# Shaping a minibinder against a Thalassospira acetyltransferase

The starting design is a 77-residue minibinder that lays its strands and loops against the N-terminal region of its target, an acetyltransferase from an unclassified Thalassospira. Every verdict on binding here comes from a prediction of the interface, so structures and outcomes alike are computed, not measured.

Target sequence: MAPTVNTVLPEVCFIGPYCVVGTGVTIGERVVLDSYTSVDPGVIIGDDTIVIYRASIGGGAKIGKNCVIGGFIPENTVIGDRSRILGTLTHLHSDASMDWDHHEDSEDSPVVESDVFVGLGALVVGGVKLGRKSYICAGAVVNSDVPEKHIVSRGGKVIHYREWNGKLRHSPFFLG

Starting binder: MKKVVSKSGKYSVVVNRDIKDPNKFYVKHFHNKDGYLYALGEPLRLPREEAEKAVEEIVKELKEKGEDPTVTDNPSN

Modelled complex:
């Protein structure tokens, strides 16, 4: 009889009630999986990352160190270190008639670089790249690449932080 | 850290150290199905000695049910 559990938990971590952890998952040291989170098979979560209540991480996703994950992460997404994802990342789902039981997992997943912020209620669609230190405002919809140190407004405008007409342009978030 | 897996593989218990208090440990129960771990209820947060006793009682109970467990004591330094 083969072992029924392929996921090895680290020495120091917290896994809250009613979490579901798939096979072949790698969980780093001091990771928090808060209550009601799900982590699908093959996911890698780096040290010191916090997965907030009810967040969902799709299979094969690679999450860096010191992240905060508060939304939905689709399959095979790459999230760089120190990124905070409070919104929803999703595949494009270009074919509405797709057979959900037999579709090929061929759609490109988002690539999120390090130190990115995705605000609550934001929606990031498709195989886009969120550049280092990009800031996706709450409620924004993103369907194209965001360059390093750009802000995406709720209305969808992509603006370098130095040109932002508001207090955020002075945020230390963009320094470094 | 101790990991207990029942003979059938349907249940496991994992002891992990608390992130902030090195003298506290979480005793976490899982239902295992199709390679997934389903966390059952609230983990018990216990001092080391109580966590060790809880594991011993779990092992004894599993043996009495014919589920002689595999116990792994992960090295940590």
């Amino acid at each position: 009889m083969a072992p029924t559990v392929n996921t090895v938990l680290p020495e120091v971590c917290f896994i809250g009630p009613y979490c579901v952890v798939g096979t072949g998952v790698t969980i780093g040291e001091r990771v928090v999986l808060d209550s009601y989170t799900s982590v699908d098979p093959g996911v890698i979560i780096g040290d010191d990352t916090i997965v907030i209540y009810r967040a969902s991480i799709g299979g094969g996703a690679k999450i860096g160190k010191n992240c905060v994950i508060g939304g939905f992460i689709p399959e095979n997404t790459v999230i760089g270190d120190r990124s905070r994802i409070l919104g929803t990342l999703t595949h494009l789902h270009s074919d509405a008639s797709m057979d959900w039981d037999h579709h090929e997992d061929s759609e490109d997943s988002p690539v999120v670089e390090s130190d990115v912020f995705v605000g609550l209620g934001a929606l990031v669609v498709g195989g886009v790249k969120l550049g280092r230190k990009s800031y996706i405002c709450a409620g924004a919809v993103v369907n194209s690449d965001v360059p390093e140190k750009h802000i995406v407004s709720r209305g969808g405008k992509v603006i370098h932080y130095r040109e932002w007409n508001g207090k955020l342009r002075h945020s230390p978030f963009f320094l470094g | 850290m101790k990991k207990v897996v029942s003979k059938s593989g349907k249940y496991s218990v994992v002891v992990n150290r608390d992130i902030k208090d090195p003298n506290k440990f979480y005793v976490k129960h899982f239902h295992n199905k199709d390679g997934y771990l389903y966390a059952l209820g609230e983990p018990l947060r216990l001092p080391r000695e109580e966590a060790e006793k809880a594991v011993e009682e779990i092992v004894k109970e599993l043996k009495e049910k014919g589920e002689d467990p595999t116990v792994t004591d992960n090295p940590s330094n």

The binder's fourth strand pairs, backbone to backbone, with target Y18, C19 and V21. Its second and third strands and nearby loops cover the target from L9 to P17. Each trial alters the template, meaning the best design so far.

## The strands and the loop beside target F14

Binder K28 rests on target I15, Y38 covers target V20, and A39 pairs with target Y18 and C19. Is the interaction likely to be reinforced by K28->F/Y38->K/A39->G?

No, it is likely undermined severely, and no reliable bound arrangement emerges. Flexible glycine may weaken the strand pairing, and lysine may cover valine poorly, but the substitutions cannot be judged separately.

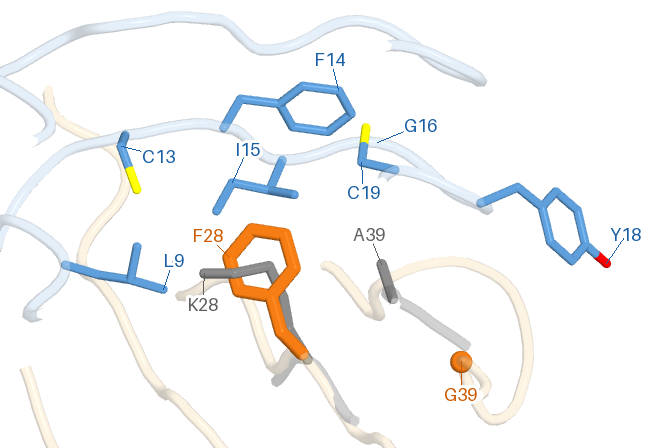
K28->F/A39->G, laid onto the earlier design's pose near target I15, Y18 and C19, with old side chains gray, new ones orange and target residues blue. Only one of the repeated predictions is pictured each time, with dashes for its possible hydrogen bonds; only those that persist from model to model count as bonds in the text.

Binder K7, in a loop, and S12, on the second strand, have no lasting contact with the target. What's the likely effect of K7->G/S12->M?

Likely a gain in binding, and this becomes the template. M12 reaches target V5, and binder M1 meets target L9. Methionine plausibly buries nonpolar surface that serine cannot reach, though glycine may also ease the loop's turn.

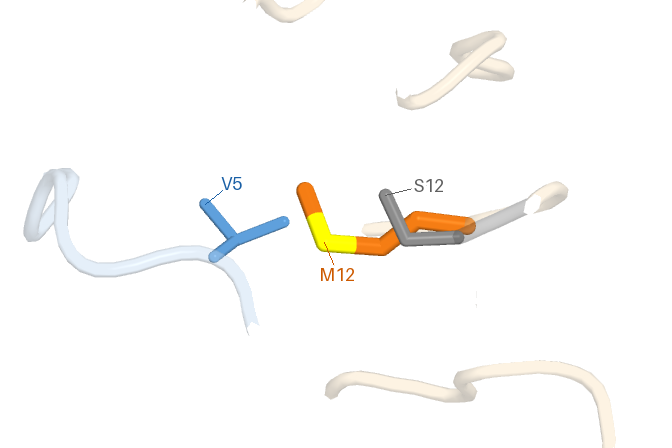
S12->M beside target V5.

Binder I19 lies in a loop against target V12, C13 and R30, Y26 leans on target F14, and N74 has no regular partner. Could I19->L/Y26->N/N74->F cost the binder some of its grip?

No, the predicted grip tightens, and all three are kept. L19 adds target F14, which N26 only grazes, while F74 stays unengaged. Binder R17 gains a salt bridge to target E11, though M1 leaves target L9 and N16 leaves target C13. Leucine may take over part of the tyrosine's role at F14.

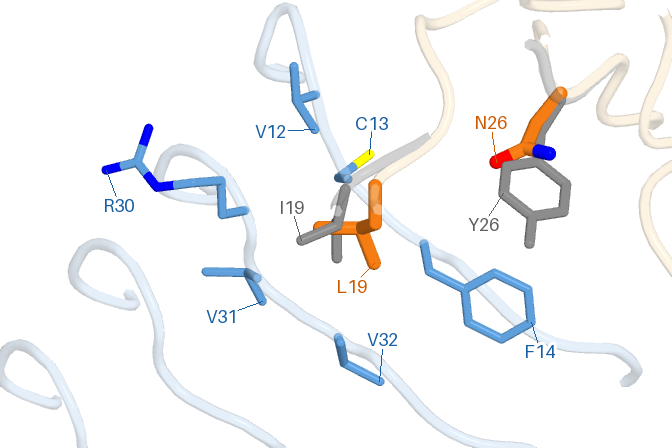
I19->L/Y26->N with target V12, C13, F14 and R30.

## Along the fourth strand

Binder L37 touches target V5 and pairs with the backbone of target V21, while E42 lies against target P17. Is the L37->R/E42->A variant predicted to be the better binder?

No, it is predicted to be far worse, and its placement is uncertain. Arginine probably brings charge into a nonpolar spot, although trimming the side chain next to target P17 could also matter.

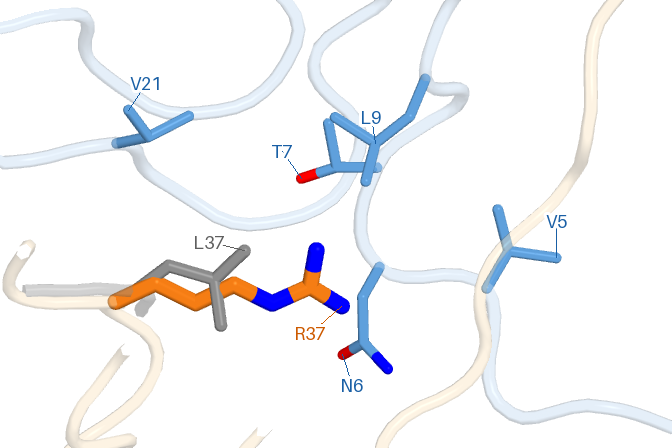
L37->R near target V5, T7, L9 and V21.

Binder D34 only brushes target T23, whereas L37 and A39 hold the strand pairing. Is it true that D34->N/L37->F/A39->V would leave binding unaffected?

No, predicted binding drops sharply, again without a trustworthy pose. Larger side chains at 37 and 39 may push the backbones apart, so being hydrophobic may not be enough.

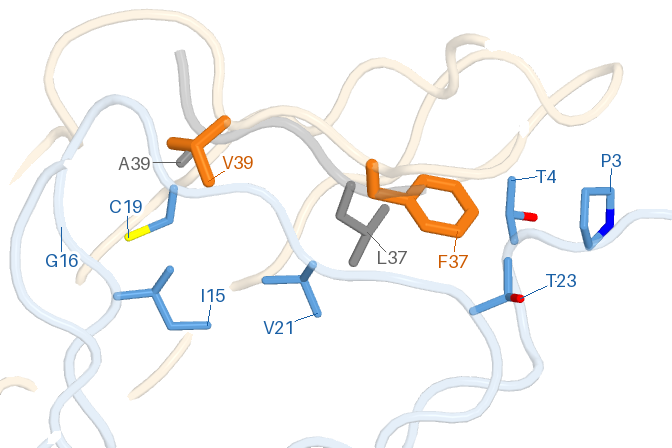
L37->F/A39->V near target I15, C19, V21 and T23.

Between those positions, binder Y38 covers target V20. Is the interaction likely to be reinforced by Y38->I?

No, it is likely left as is, and the template keeps tyrosine. I38 still covers V20, and binder N16 picks up target E11. The aromatic ring appears dispensable here.

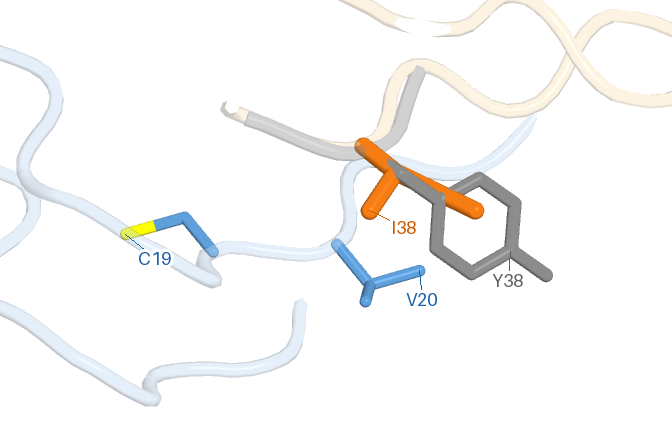
Y38->I with target C19 and V20.

## From target L9 to V20

On the second strand, binder V14 touches target L9 and N16 hydrogen-bonds to the backbone of target P10. Binder E42 adjoins target P17. What's the likely effect of V14->E/N16->H/E42->D?

Likely no real change, so the template stands. E14 nearly loses target L9, but H16 reaches it and bonds to the backbones of target P10 and E11. D42 retains target P17, and binder S8, F30 and N32 gain contacts. These gains may simply offset the lost valine.

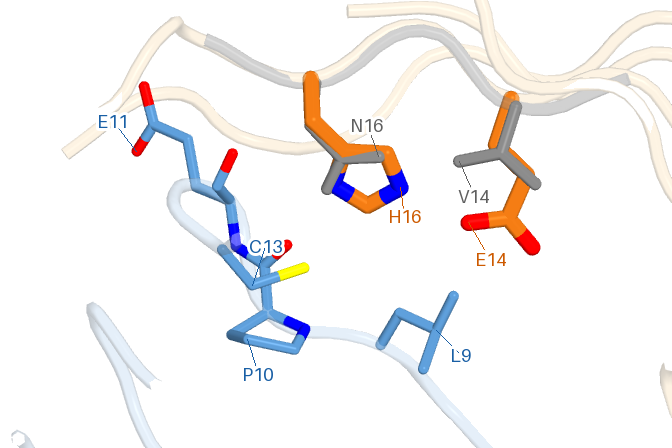
V14->E/N16->H with target L9, P10, E11 and C13.

Binder L19 nestles among target V12, C13, F14 and R30, and D34 skims target T23. Could L19->R/D34->P cost the binder some of its grip?

Yes, the modelled grip loosens greatly. Yet R19 keeps those neighbours, adds target V32 and bonds to the backbone of R30. P34 loses touch while binder G35 and Y36 gain contacts, so the contacts do not explain the drop. Positive charge near target R30, or proline straining the loop, might.

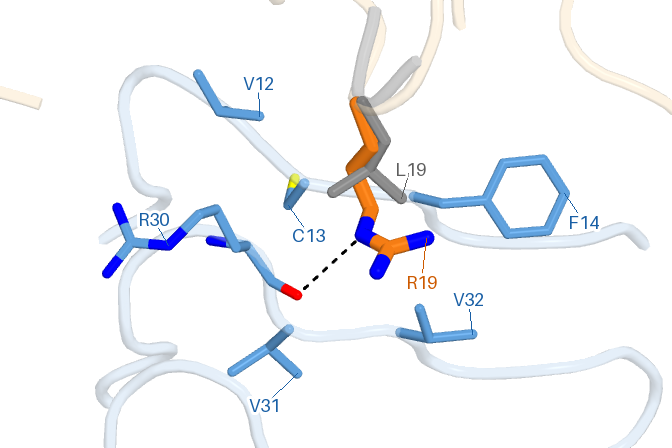
L19->R among target V12, C13, F14, R30 and V32.

Binder N16 bonds to the backbone of target P10, and K28, on the third strand, lies across target F14 and I15. Is the N16->F/K28->V variant predicted to be the better binder?

Yes, it is predicted better and becomes the template. F16 fits among target L9, P10, C13 and I15, while V28 scarcely reaches I15. Binder G35 pairs with target T23, and Y36 meets target V20. Filling a nonpolar hollow probably outweighs the lost hydrogen bond, and the shorter valine may make room for the ring.

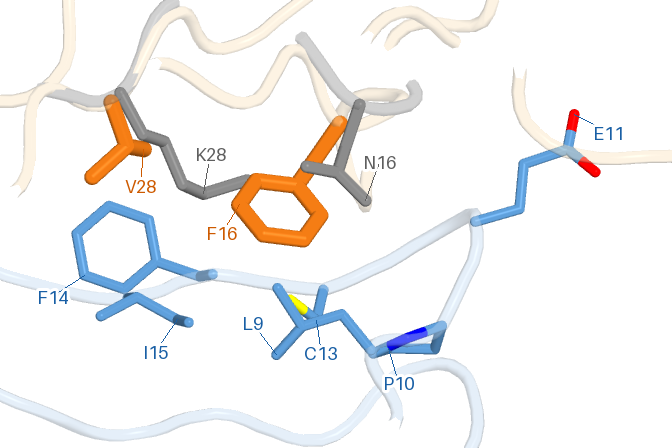
N16->F/K28->V with target L9, P10, C13 and I15.

Binder Y38 still sits over target V20. Is it true that Y38->I would leave this template's binding unaffected?

No, binding is expected to rise, and isoleucine is carried forward. It keeps V20, though binder G35 loses its bond to target T23 and A39 no longer presses against target C19. Isoleucine suits strands, but the contacts do not explain why it helps only now. Its value apparently depends on the rest of the design.

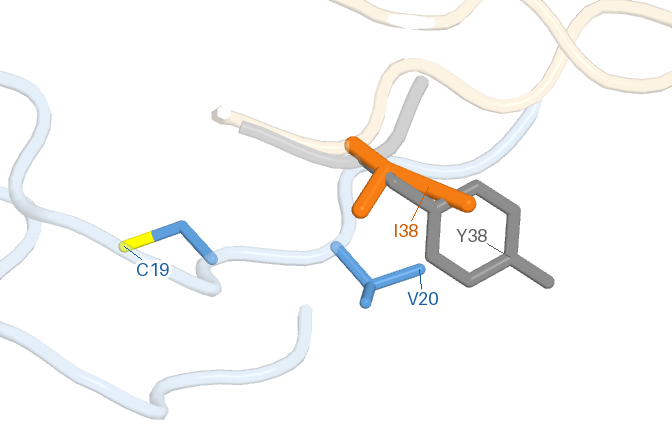
Y38->I beside target C19 and V20.

Binder F16 occupies the hollow of target L9, P10, C13 and I15, and E42 touches target P17. Is the interaction likely to be reinforced by F16->Y/E42->M?

No, it is likely undermined badly. Y16 abandons target L9 and P10, touching C13 and F14 and bonding to the backbone of I15. M42 spans target F14 and P17. The hydroxyl's need for a partner may draw the ring out of place, though methionine could share the blame.

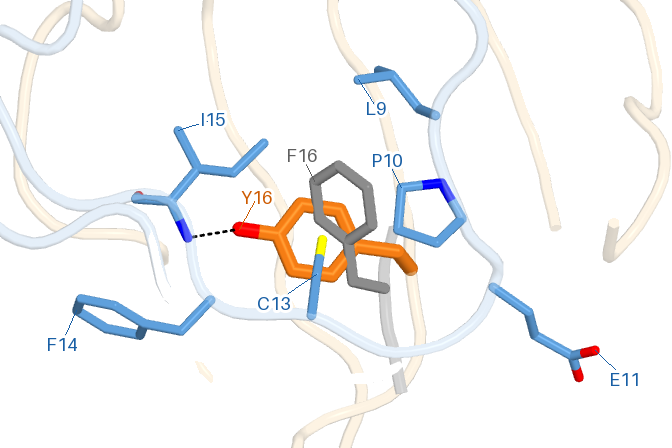
F16->Y with target L9, P10, C13, F14 and I15.

## The target's first strand and flanking loops

Binder K10 sits in a loop with no consistent target partner. What's the likely effect of K10->M?

Likely no real change, and lysine stays. M10 finds no partner either, although binder N32 gains a bond to the backbone of target P3. A nonpolar side chain presumably offers little with nothing to bury against.

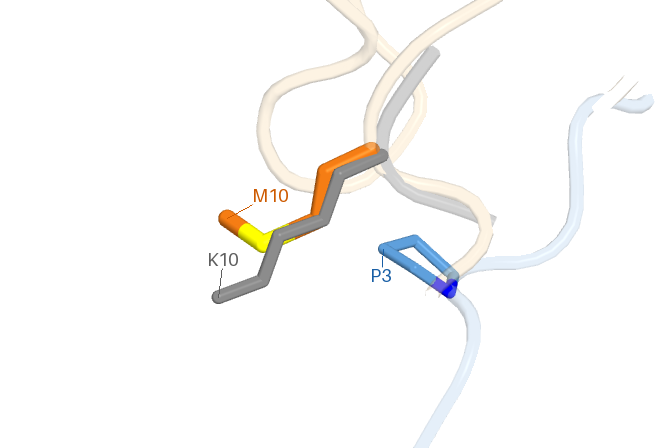
K10->M with target P3.

Binder G9 just grazes target P3, while loop residue K24 and helix residue K63 do not engage the target. Could G9->S/K24->L/K63->E cost the binder some of its grip?

No, the computed grip tightens, and all three join the template. None holds the target directly. Instead, binder K2 bonds to the backbone of target I27, K3 meets target L9, and binder V5 meets the target's own V5, while R17 loses some contact with target E11. The benefit looks indirect, perhaps through a better-seated first strand of the binder.

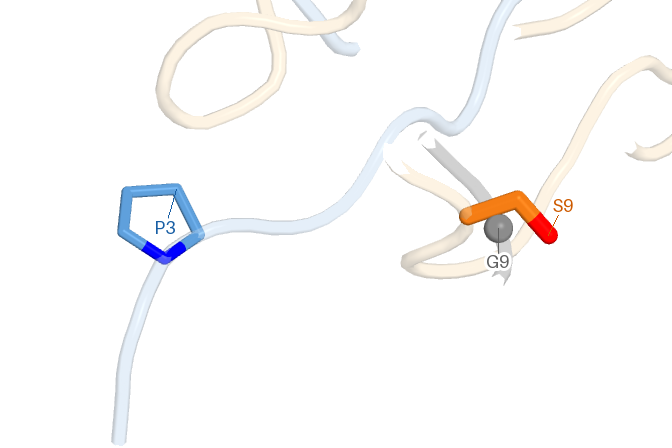
G9->S with target P3.

Binder L19 now touches target C13, F14 and R30, and N32, on the third strand, touches target V5. Is the L19->M/N32->W variant predicted to be the better binder?

No, it is predicted worse. M19 adds target V12, W32 adds target P3, and binder Y36 reaches target V21 and D40, while A39 loses target P17. The contacts give no clear cause, though methionine's flexibility or tryptophan's bulk may carry a cost.

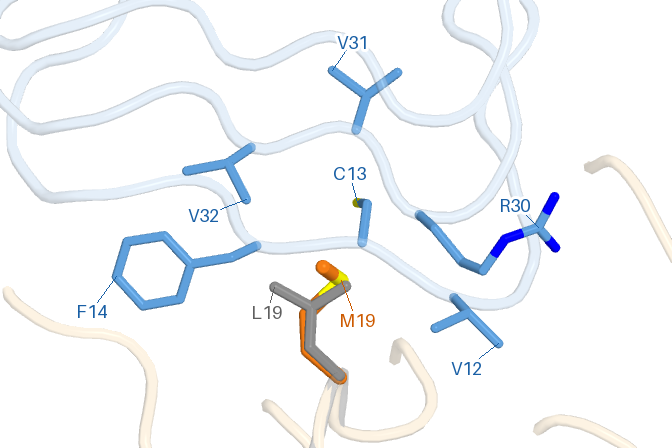
L19->M among target V12, C13, F14 and R30.

Binder V4 lightly meets target N6, T7 and V8, F16 fills its hollow, and D18 skims target V12. Is it true that V4->I/F16->L/D18->L would leave binding unaffected?

No, predicted binding falls steeply. L16 keeps target C13 and I15 but loses L9 and P10, L18 meets target F14, and I4 remains marginal. New hydrogen bonds to the target backbone appear, yet binder K2, K3 and V5 lose their recently gained contacts. Leucine may be too small to span the hollow, though its effect is not isolated.

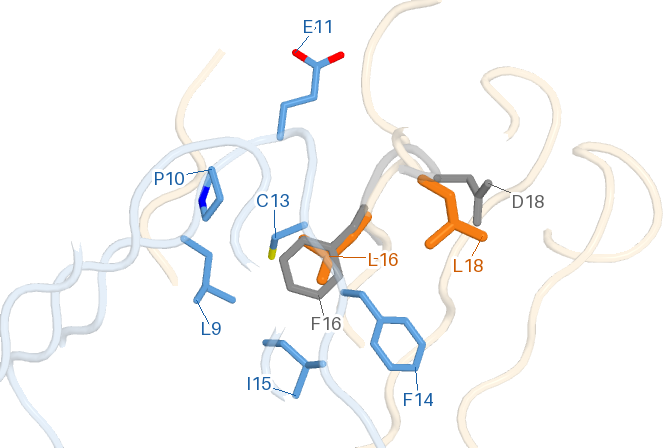
F16->L/D18->L with target L9, P10, C13, F14 and I15.

## The whole interface

The best design comes from the G9->S/K24->L/K63->E trial and also carries K7->G/S12->M, I19->L/Y26->N/N74->F, N16->F/K28->V and Y38->I. It is predicted to bind far better than the start, with a confidently modelled interface.

Final binder: MKKVVSGSSKYMVVVFRDLKDPNLFNVVHFHNKDGYLIALGEPLRLPREEAEKAVEEIVKELEEKGEDPTVTDFPSN

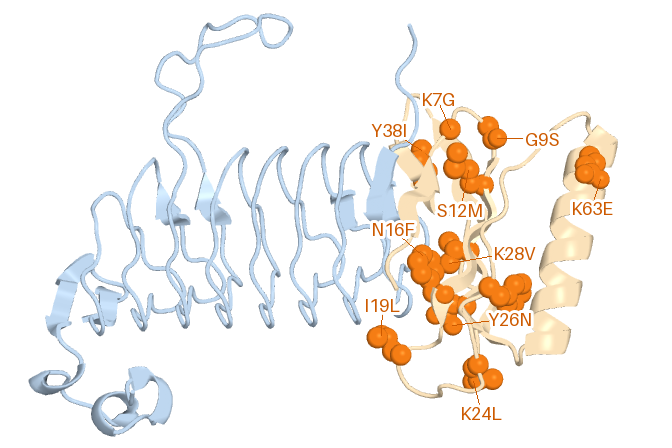
The final complex, with the target pale blue, the binder pale orange and side chains that differ from the start as orange spheres.

The predictions favor backbone pairing along two stretches: binder K3, V5 and G7 with target L9, T7 and V5, and binder G35, L37 and A39 with the target between Y18 and T23. Around these they favor well-fitted nonpolar side chains: methionine at 12 and leucine at 37 against target V5, phenylalanine at 16 between target L9 and I15, leucine at 19 beside target F14, and isoleucine at 38 over target V20. The favored binder also keeps a small alanine at 39, an acidic residue at 42, and R17 for its salt bridge to target E11.

The predictions disfavor variants with arginine or phenylalanine at binder position 37, glycine or valine at 39, tyrosine or leucine replacing F16, and arginine or methionine at 19. Each came with other substitutions, so these cautions are inferences. Overall, the predictions seem to reward suitable size and polarity more than added contacts.